Interviewer: The target is a DUF835 domain-containing protein from Asanoa: MMSLLVHAYVRGPAGEMLFLDGPAGSDLAGPTTARTGIYGAPCVVALGARMLPMLATQDVYAETAAELDALDADCVLLLDNLGYVSASVGRDPDFLTQRLTNIADAINRARSAGGSVVIW

The starting nanobody, numbered sequentially, is: QVQLQESGGGLVQPGGSLRLSCAASGFTFSDYDMLWVRQAPEKGLEWVSTISGDGGSTWYKDSVKGRFTVSRDNAKNTLYLQMNSLKPEDAAQYYCAAFILDDGPGRGYRGQGTQVTVSS

Co-folded model of the target and the binder:
């Protein structure tokens, strides 16, 4: 059974994706159904998230500093509204916190390495 | 339809060797970099190796350098991982992966995986 994953990476000379290591479990972003059931849910769109809702129809790549900032802002936005999001999507707030924190931590690893983040 | 199918896993003793294969279809194999990733029960999905589309460049996680060799046969649409000097910490489900752009949004693909078990 496939999960939605988040990875930080750098690119080799011809654009090759070279993933960065993280702690155990740090790559989990939710079940595959989270694409539409969490990140693309109407409540998340209504809050004004910009990049996470794109997961409903595609993978998300944050490859520039502005894109990393936008993805991070989405994570902060959902965490700041955790009770509302939890109730709206029917998911435990601790679960949501763990998955959003994994995404935010991947962003920090990418920033430290001059790299990028993919959710896939 | 993109399909990736791993094979060649099995049970080996420490110090043993295995050769994994990944049969690819549904995309122009030689246009895309390929990755090996693995998942052990106590860890998330860990990057192992990347090979460029033309096979000219390879990269490895530090802990497998010198023991593992990634290669590809673009005429056979097949990716390989030669694993020598296997250690108990190499035991995992091994997946091949690719990030493929077609005319639509790009997507990361993983196969079903093949199990590598190392037991003394």
């Amino acid at each position: 059974m496939m999960s939605l994953l988040v990875h930080a990476y750098v690119r080799g000379p011809a654009g090759e994706m070279l993933f960065l290591d993280g702690p155990a479990g740090s790559d989990l972003a939710g079940p595959t159904t989270a694409r539409t059931g969490i990140y693309g849910a109407p409540c998340v769109v209504a809050l004004g998230a910009r990049m996470l809702p794109m997961l409903a129809t595609q993978d998300v790549y944050a490859e520039t500093a502005a894109e990393l900032d936008a993805l991070d802002a989405d994570c902060v936005l959902l965490l700041d509204n955790l009770g509302y999001v939890s109730a709206s999507v029917g998911r435990d707030p601790d679960f949501l916190t763990q998955r959003l924190t994994n995404i935010a931590d991947a962003i920090n690893r990418a920033r430290s390495a001059g790299g990028s983040v993919v959710i896939w | 339809q993109v399909q990736l199918q791993e094979s060649g896993g099995g049970l080996v003793q420490p110090g043993g060797s295995l050769r994994l294969s990944c049969a690819a279809s549904g995309f122009t194999f030689s246009d895309y970099d390929m990755l090996w990733v693995r998942q052990a029960p106590e860890k998330g999905l860990e990057w192992v190796s990347t090979i460029s589309g033309d096979g000219g460049s390879t990269w490895y996680k530090d802990s497998v350098k010198g023991r593992f060799t990634v290669s590809r046969d673009n005429a056979k649409n097949t990716l390989y991982l030669q694993m020598n000097s296997l250690k108990p910490e190499d035991a995992a489900q091994y997946y091949c992966a690719a990030f493929i752009l077609d005319d639509g949004p790009g997507r990361g693909y993983r196969g079903q995986g093949t199990q590598v078990t190392v037991s003394s």

Designer: All structures and binding outcomes here are computed, not measured.

Interviewer: The first trial is S52N/F99M/G106E. The binder's F99, in CDR3, nestles among target M17, F19, Y61, V118 and W120. Its S52, in CDR2, grazes target E16, and G106, in CDR3, grazes target D59 and Y61. Is this variant going to bind worse?

Designer: Yes, far worse in the prediction, so the start remains the parent. No reliable pose emerges. Losing the aromatic ring may matter, but the swaps can't be separated.

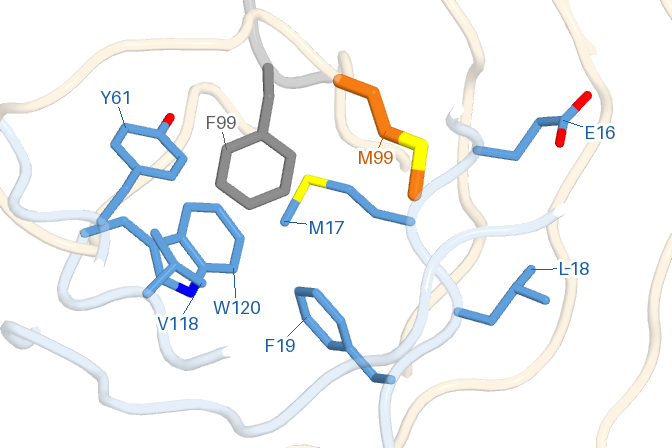
F99M overlaid on the parent's pose, with the old side chain gray, the new one orange, and target residues including M17, F19 and W120 blue. Here and below, any dashes link polar atoms that lie close in one sampled model; the discussion ignores those that don't recur across predictions.

Interviewer: What's the effect of G106P alone, replacing the glycine that brushes target D59 and Y61?

Designer: Neutral, as predicted binding goes, and the parent stays. Proline rests against target Y61 and forms a backbone hydrogen bond with D59, while binder R107 loses its packing on that aspartate. The gains and the loss may cancel.

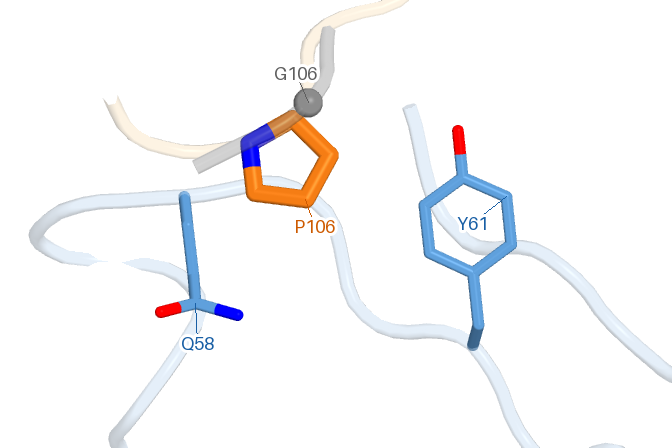
G106P beside target Q58 and Y61.

Interviewer: In CDR3, A97 lies against target W120, and P105 skims target T57 and Q58. Would the binder do better or worse after A97G/P105A?

Designer: Much worse, the prediction says, and neither swap is kept. The binding pose is uncertain. Both swaps free up the backbone, so a looser CDR3 is one possible cause.

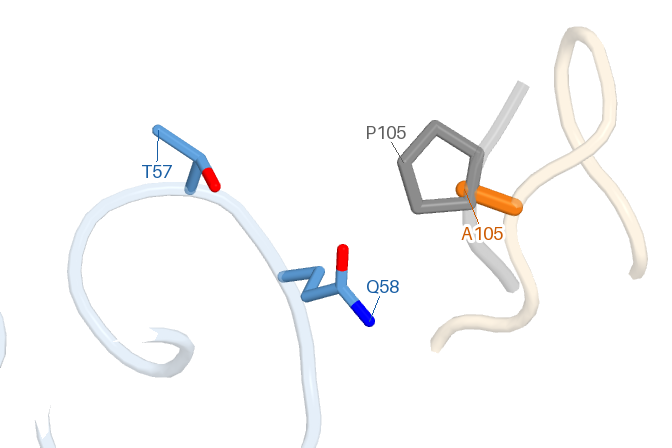
P105A overlaid on the parent's pose, near target T57 and Q58.

Interviewer: G106R puts a long, positive side chain where glycine only grazes target D59 and Y61. Is it going to bind worse?

Designer: No, it's predicted to bind far better, and it becomes the parent. R106 lies against target Y61, makes a backbone hydrogen bond to it, and forms a salt bridge with E63. Proline also touched Y61 without a net gain, so the salt bridge probably matters, apparently outweighing the nearby positive charge of target R11.

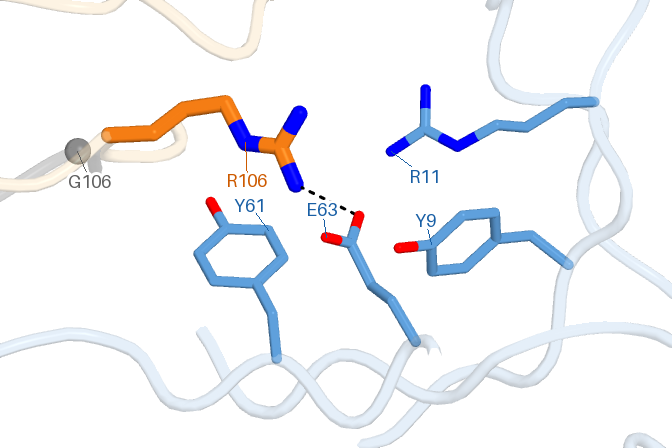
G106R with target Y9, R11, Y61 and E63.

Interviewer: Binder F99 now contacts target M17, F19, Y61 and W120. What's the effect of F99M alone?

Designer: Negative, with a large predicted loss, so phenylalanine stays. Methionine keeps target M17 and W120 but loses F19 and Y61, and binder R106 loses its backbone hydrogen bond. This aromatic patch seems to need the breadth of a flat ring, which a flexible hydrophobic chain can't supply.

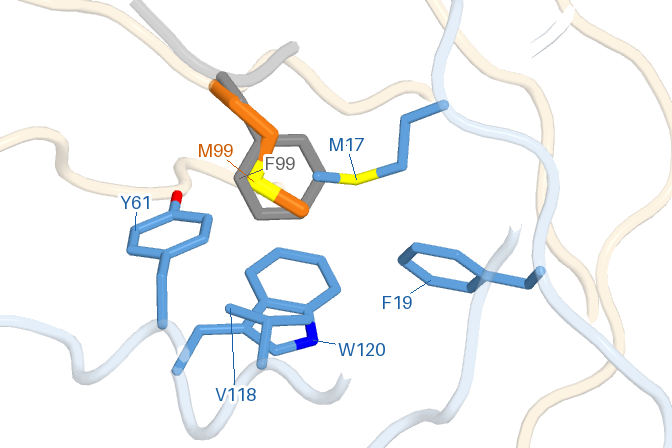
F99M among target M17, F19, Y61, V118 and W120.

Interviewer: W59, in CDR2, covers target P13, E16 and L18, while R107, in CDR3, now just brushes target D59 and Y61. Better or worse after W59Q/R107K?

Designer: Better, as modelled, and both swaps carry forward. Q59 keeps only target L18, and K107 remains peripheral. Elsewhere, binder S57 gains a hydrogen bond to target E16, binder T50 and V37 gain packing, and binder D33 no longer holds its negative charge near E16. Those shifts may explain the gain, but neither swap can take sole credit.

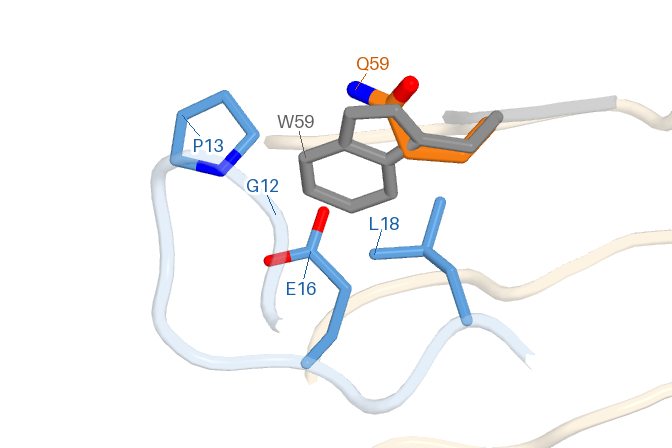
W59Q near target G12, P13, E16 and L18.

Interviewer: L35, in CDR1, touches target F19, part of the hydrophobic patch around binder F99. Is L35W/F99L going to bind worse?

Designer: Yes, predicted binding falls sharply, and the parent stands. There's no dependable pose to inspect. Tryptophan could crowd target F19, or leucine could leave the patch underfilled.

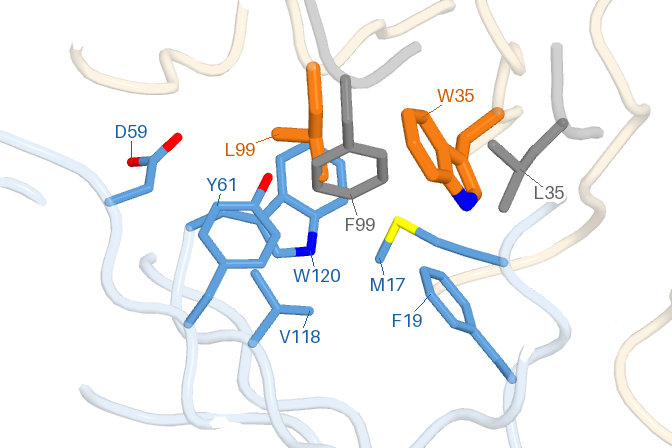
F99L and L35W with target residues including M17, F19, Y61 and W120.

Interviewer: Binder F99 fills that patch, P105 rests on target Q58, and R106 holds target Y61 and E63. What's the effect of F99L/P105K/R106G?

Designer: Strongly negative in the prediction, so it's dropped. The binder can't be placed with confidence. The result does fit the single swaps, which favored the ring at 99 and arginine over glycine at 106.

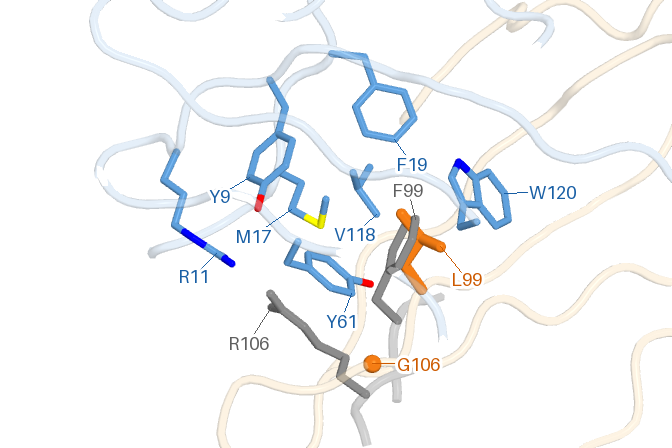
F99L and R106G with target residues including Y9, F19, Y61 and W120.

Interviewer: D33, in CDR1, sits against target E16, and binder Q59 against target L18. D102, in CDR3, has no lasting contact. Would binding be better or worse after D33S/Q59W/D102E?

Designer: Better, by prediction, and this is the new parent. S33 still touches target E16, and the restored W59 covers target P13, E16 and L18. Binder S52 gains packing on E16, S57 loses its hydrogen bond there, and E102 has no steady partner. Removing an acid beside an acid may help, as may the broader packing, though these came together.

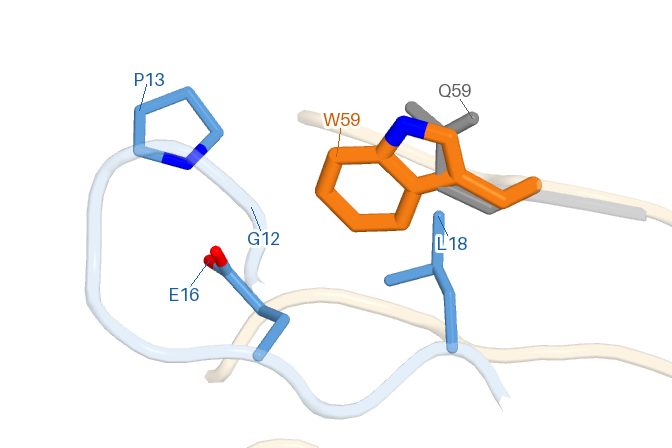
Q59W near target G12, P13, E16 and L18.

Interviewer: Binder R106 pairs with target E63, and binder G108 makes a backbone hydrogen bond to target D59. Is R106K/G108D going to bind worse?

Designer: Yes, it's expected to bind far worse and isn't kept. With no trustworthy pose, I can only suggest that lysine substitutes poorly for arginine, or that the new aspartate repels target D59.

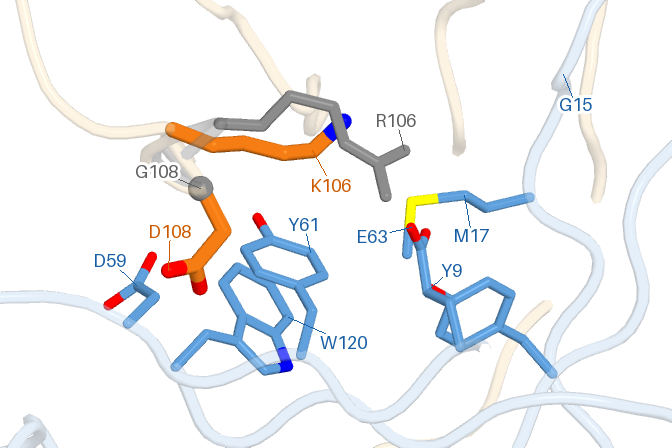
R106K and G108D overlaid on the parent's pose, near target D59, Y61 and E63.

Interviewer: Binder W59 covers target P13, E16 and L18, and binder F99 meets target M17, F19, Y61 and W120. What's the effect of W59N/F99D?

Designer: Negative, by a wide computed margin, so both rings stay. No clear pose is found. Burying aspartate's charge in a hydrophobic patch would probably be costly, and the asparagine may add to the loss.

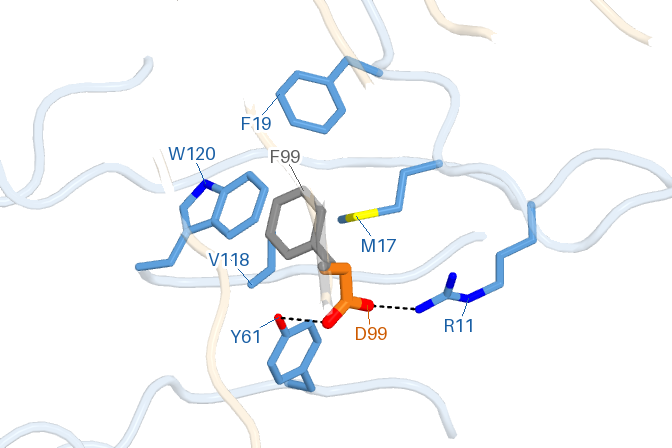
F99D with target residues including M17, F19, Y61 and W120.

Interviewer: Along CDR3, R106 engages target Y61 and E63, G108 bonds to target D59, and Y109 skims target W120. Better or worse after R106Q/G108K/Y109D?

Designer: Far worse, going by the prediction, and the parent is unchanged. The pose is too uncertain to read contacts from. Neutral glutamine can't form the salt bridge, which may be part of the cause.

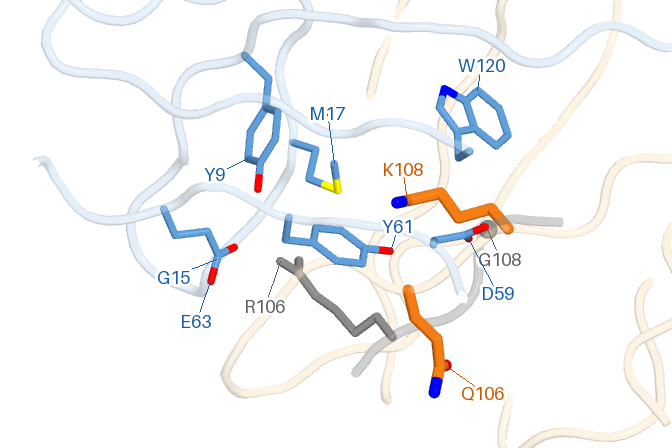
R106Q and G108K overlaid on the parent's pose, near target D59, Y61, E63 and W120.

Interviewer: Binder P105 now leans on target Q58 and Y61, next to the arginine that reaches target E63. Is P105L/R106N going to bind worse?

Designer: Yes, worse as modelled, though the drop is more moderate, and it's set aside. L105 keeps only target Q58. N106 still touches target Y61 but has neither the hydrogen bond nor the salt bridge, again suggesting that touching the tyrosine isn't enough.

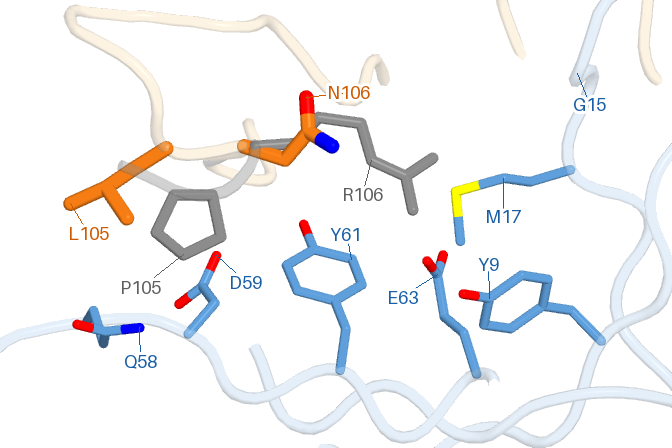
R106N and P105L with target residues including Q58, Y61 and E63.

Interviewer: Binder F99, P105 and R106 all contact target Y61, along with their other partners. What's the effect of F99V/P105N/R106H?

Designer: Heavily negative for predicted binding, so none carries forward. No convincing pose appears. Valine is probably too small for the hydrophobic patch, and histidine is shorter than arginine and mostly uncharged, but their shares are unknown.

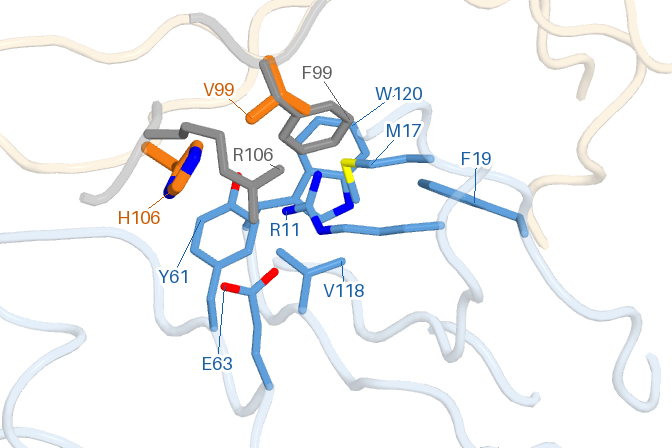
F99V and R106H with target residues including F19, Y61, E63 and W120.

Interviewer: Binder S33 touches target E16. T50, in CDR2, touches target E16 and L18 and hydrogen-bonds to the M17 backbone. Binder R106 holds target Y61 and E63. Better or worse after S33E/T50N/R106K?

Designer: Much worse, the computation suggests, so the parent holds. E33 and N50 both bond to the target M17 backbone, but E33 puts an acid against target E16, and N50 loses its packing there. K106 keeps only packing on target Y61. The missing salt bridge is a plausible contributor.

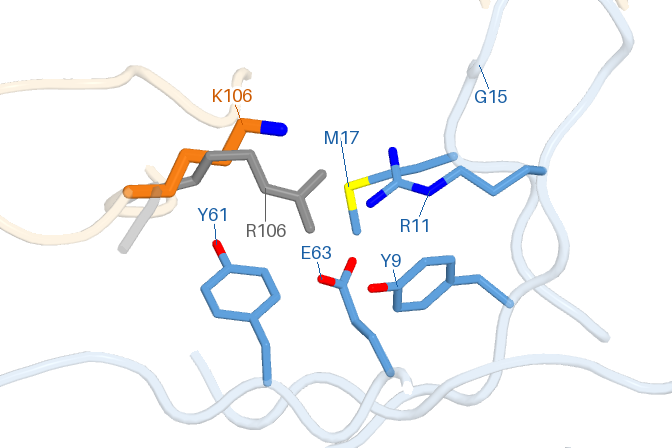
R106K with target residues including R11, Y61 and E63.

Interviewer: L35N/R106K changes the leucine on target F19 and the arginine on target Y61 and E63. Is it going to bind worse?

Designer: Yes, the predicted loss is large, and neither swap stays. N35 leaves target F19 and only grazes M17, while binder T50 loses its hydrogen bond. K106 keeps its packing and hydrogen bond with target Y61, but sits near R11 without bridging to E63. Positive charge alone seems insufficient, though the lost leucine could matter as much.

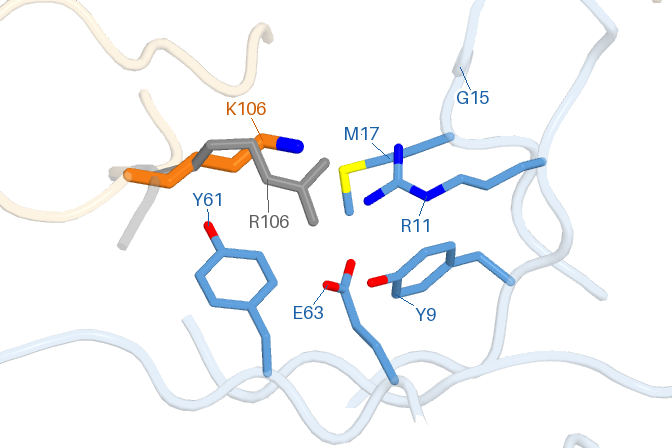
R106K beside target Y9, R11, Y61 and E63.

Interviewer: S33T adds a methyl group to the binder serine resting against target E16. What's the effect?

Designer: Negative, and strongly so in the prediction, so serine stays. Threonine still packs against target E16, and the contacts don't explain the drop.

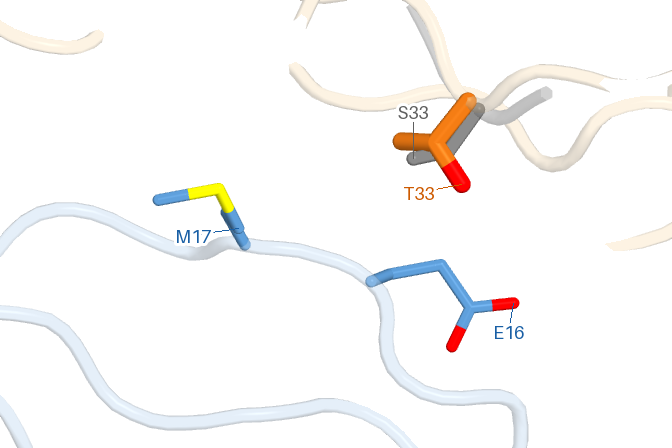
S33T beside target E16 and M17.

Interviewer: Which design comes out best overall?

Designer: The one carrying D33S/D102E/G106R/R107K, with tryptophan back at 59. It has a confidently modelled interface and is predicted to bind far better than the start: QVQLQESGGGLVQPGGSLRLSCAASGFTFSDYSMLWVRQAPEKGLEWVSTISGDGGSTWYKDSVKGRFTVSRDNAKNTLYLQMNSLKPEDAAQYYCAAFILEDGPRKGYRGQGTQVTVSS

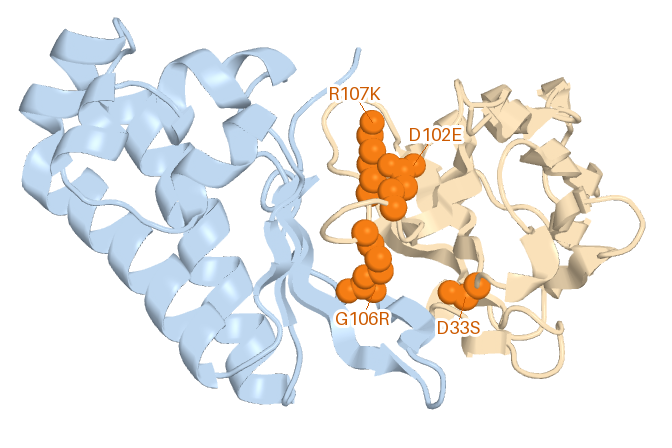
The final complex, with the target pale blue, the binder pale orange, and side chains that differ from the start as orange spheres.

Interviewer: So what does this target want from a binder?

Designer: The predictions most clearly favor two CDR3 residues: phenylalanine at 99, against target M17, F19, Y61 and W120, and arginine at 106, lying along target Y61 and pairing with E63. At binder position 33, beside target E16, they favor a small, neutral serine, with even threonine faring far worse.

Other preferences rest on combined swaps and are less certain. The best design keeps hydrophobic L35 on target F19, T50 bonded to the target M17 backbone, and G108 bonded to target D59. Position 59 seems more tolerant, since glutamine and tryptophan each appear in an improved variant. Framework residues L45, W47 and R110 add packing, and K61 pairs with target D21, but none of these is varied.

The predictions argue against giving up the ring at 99 or the arginine at 106, even for lysine, and, more tentatively, against placing acids beside target E16 or D59.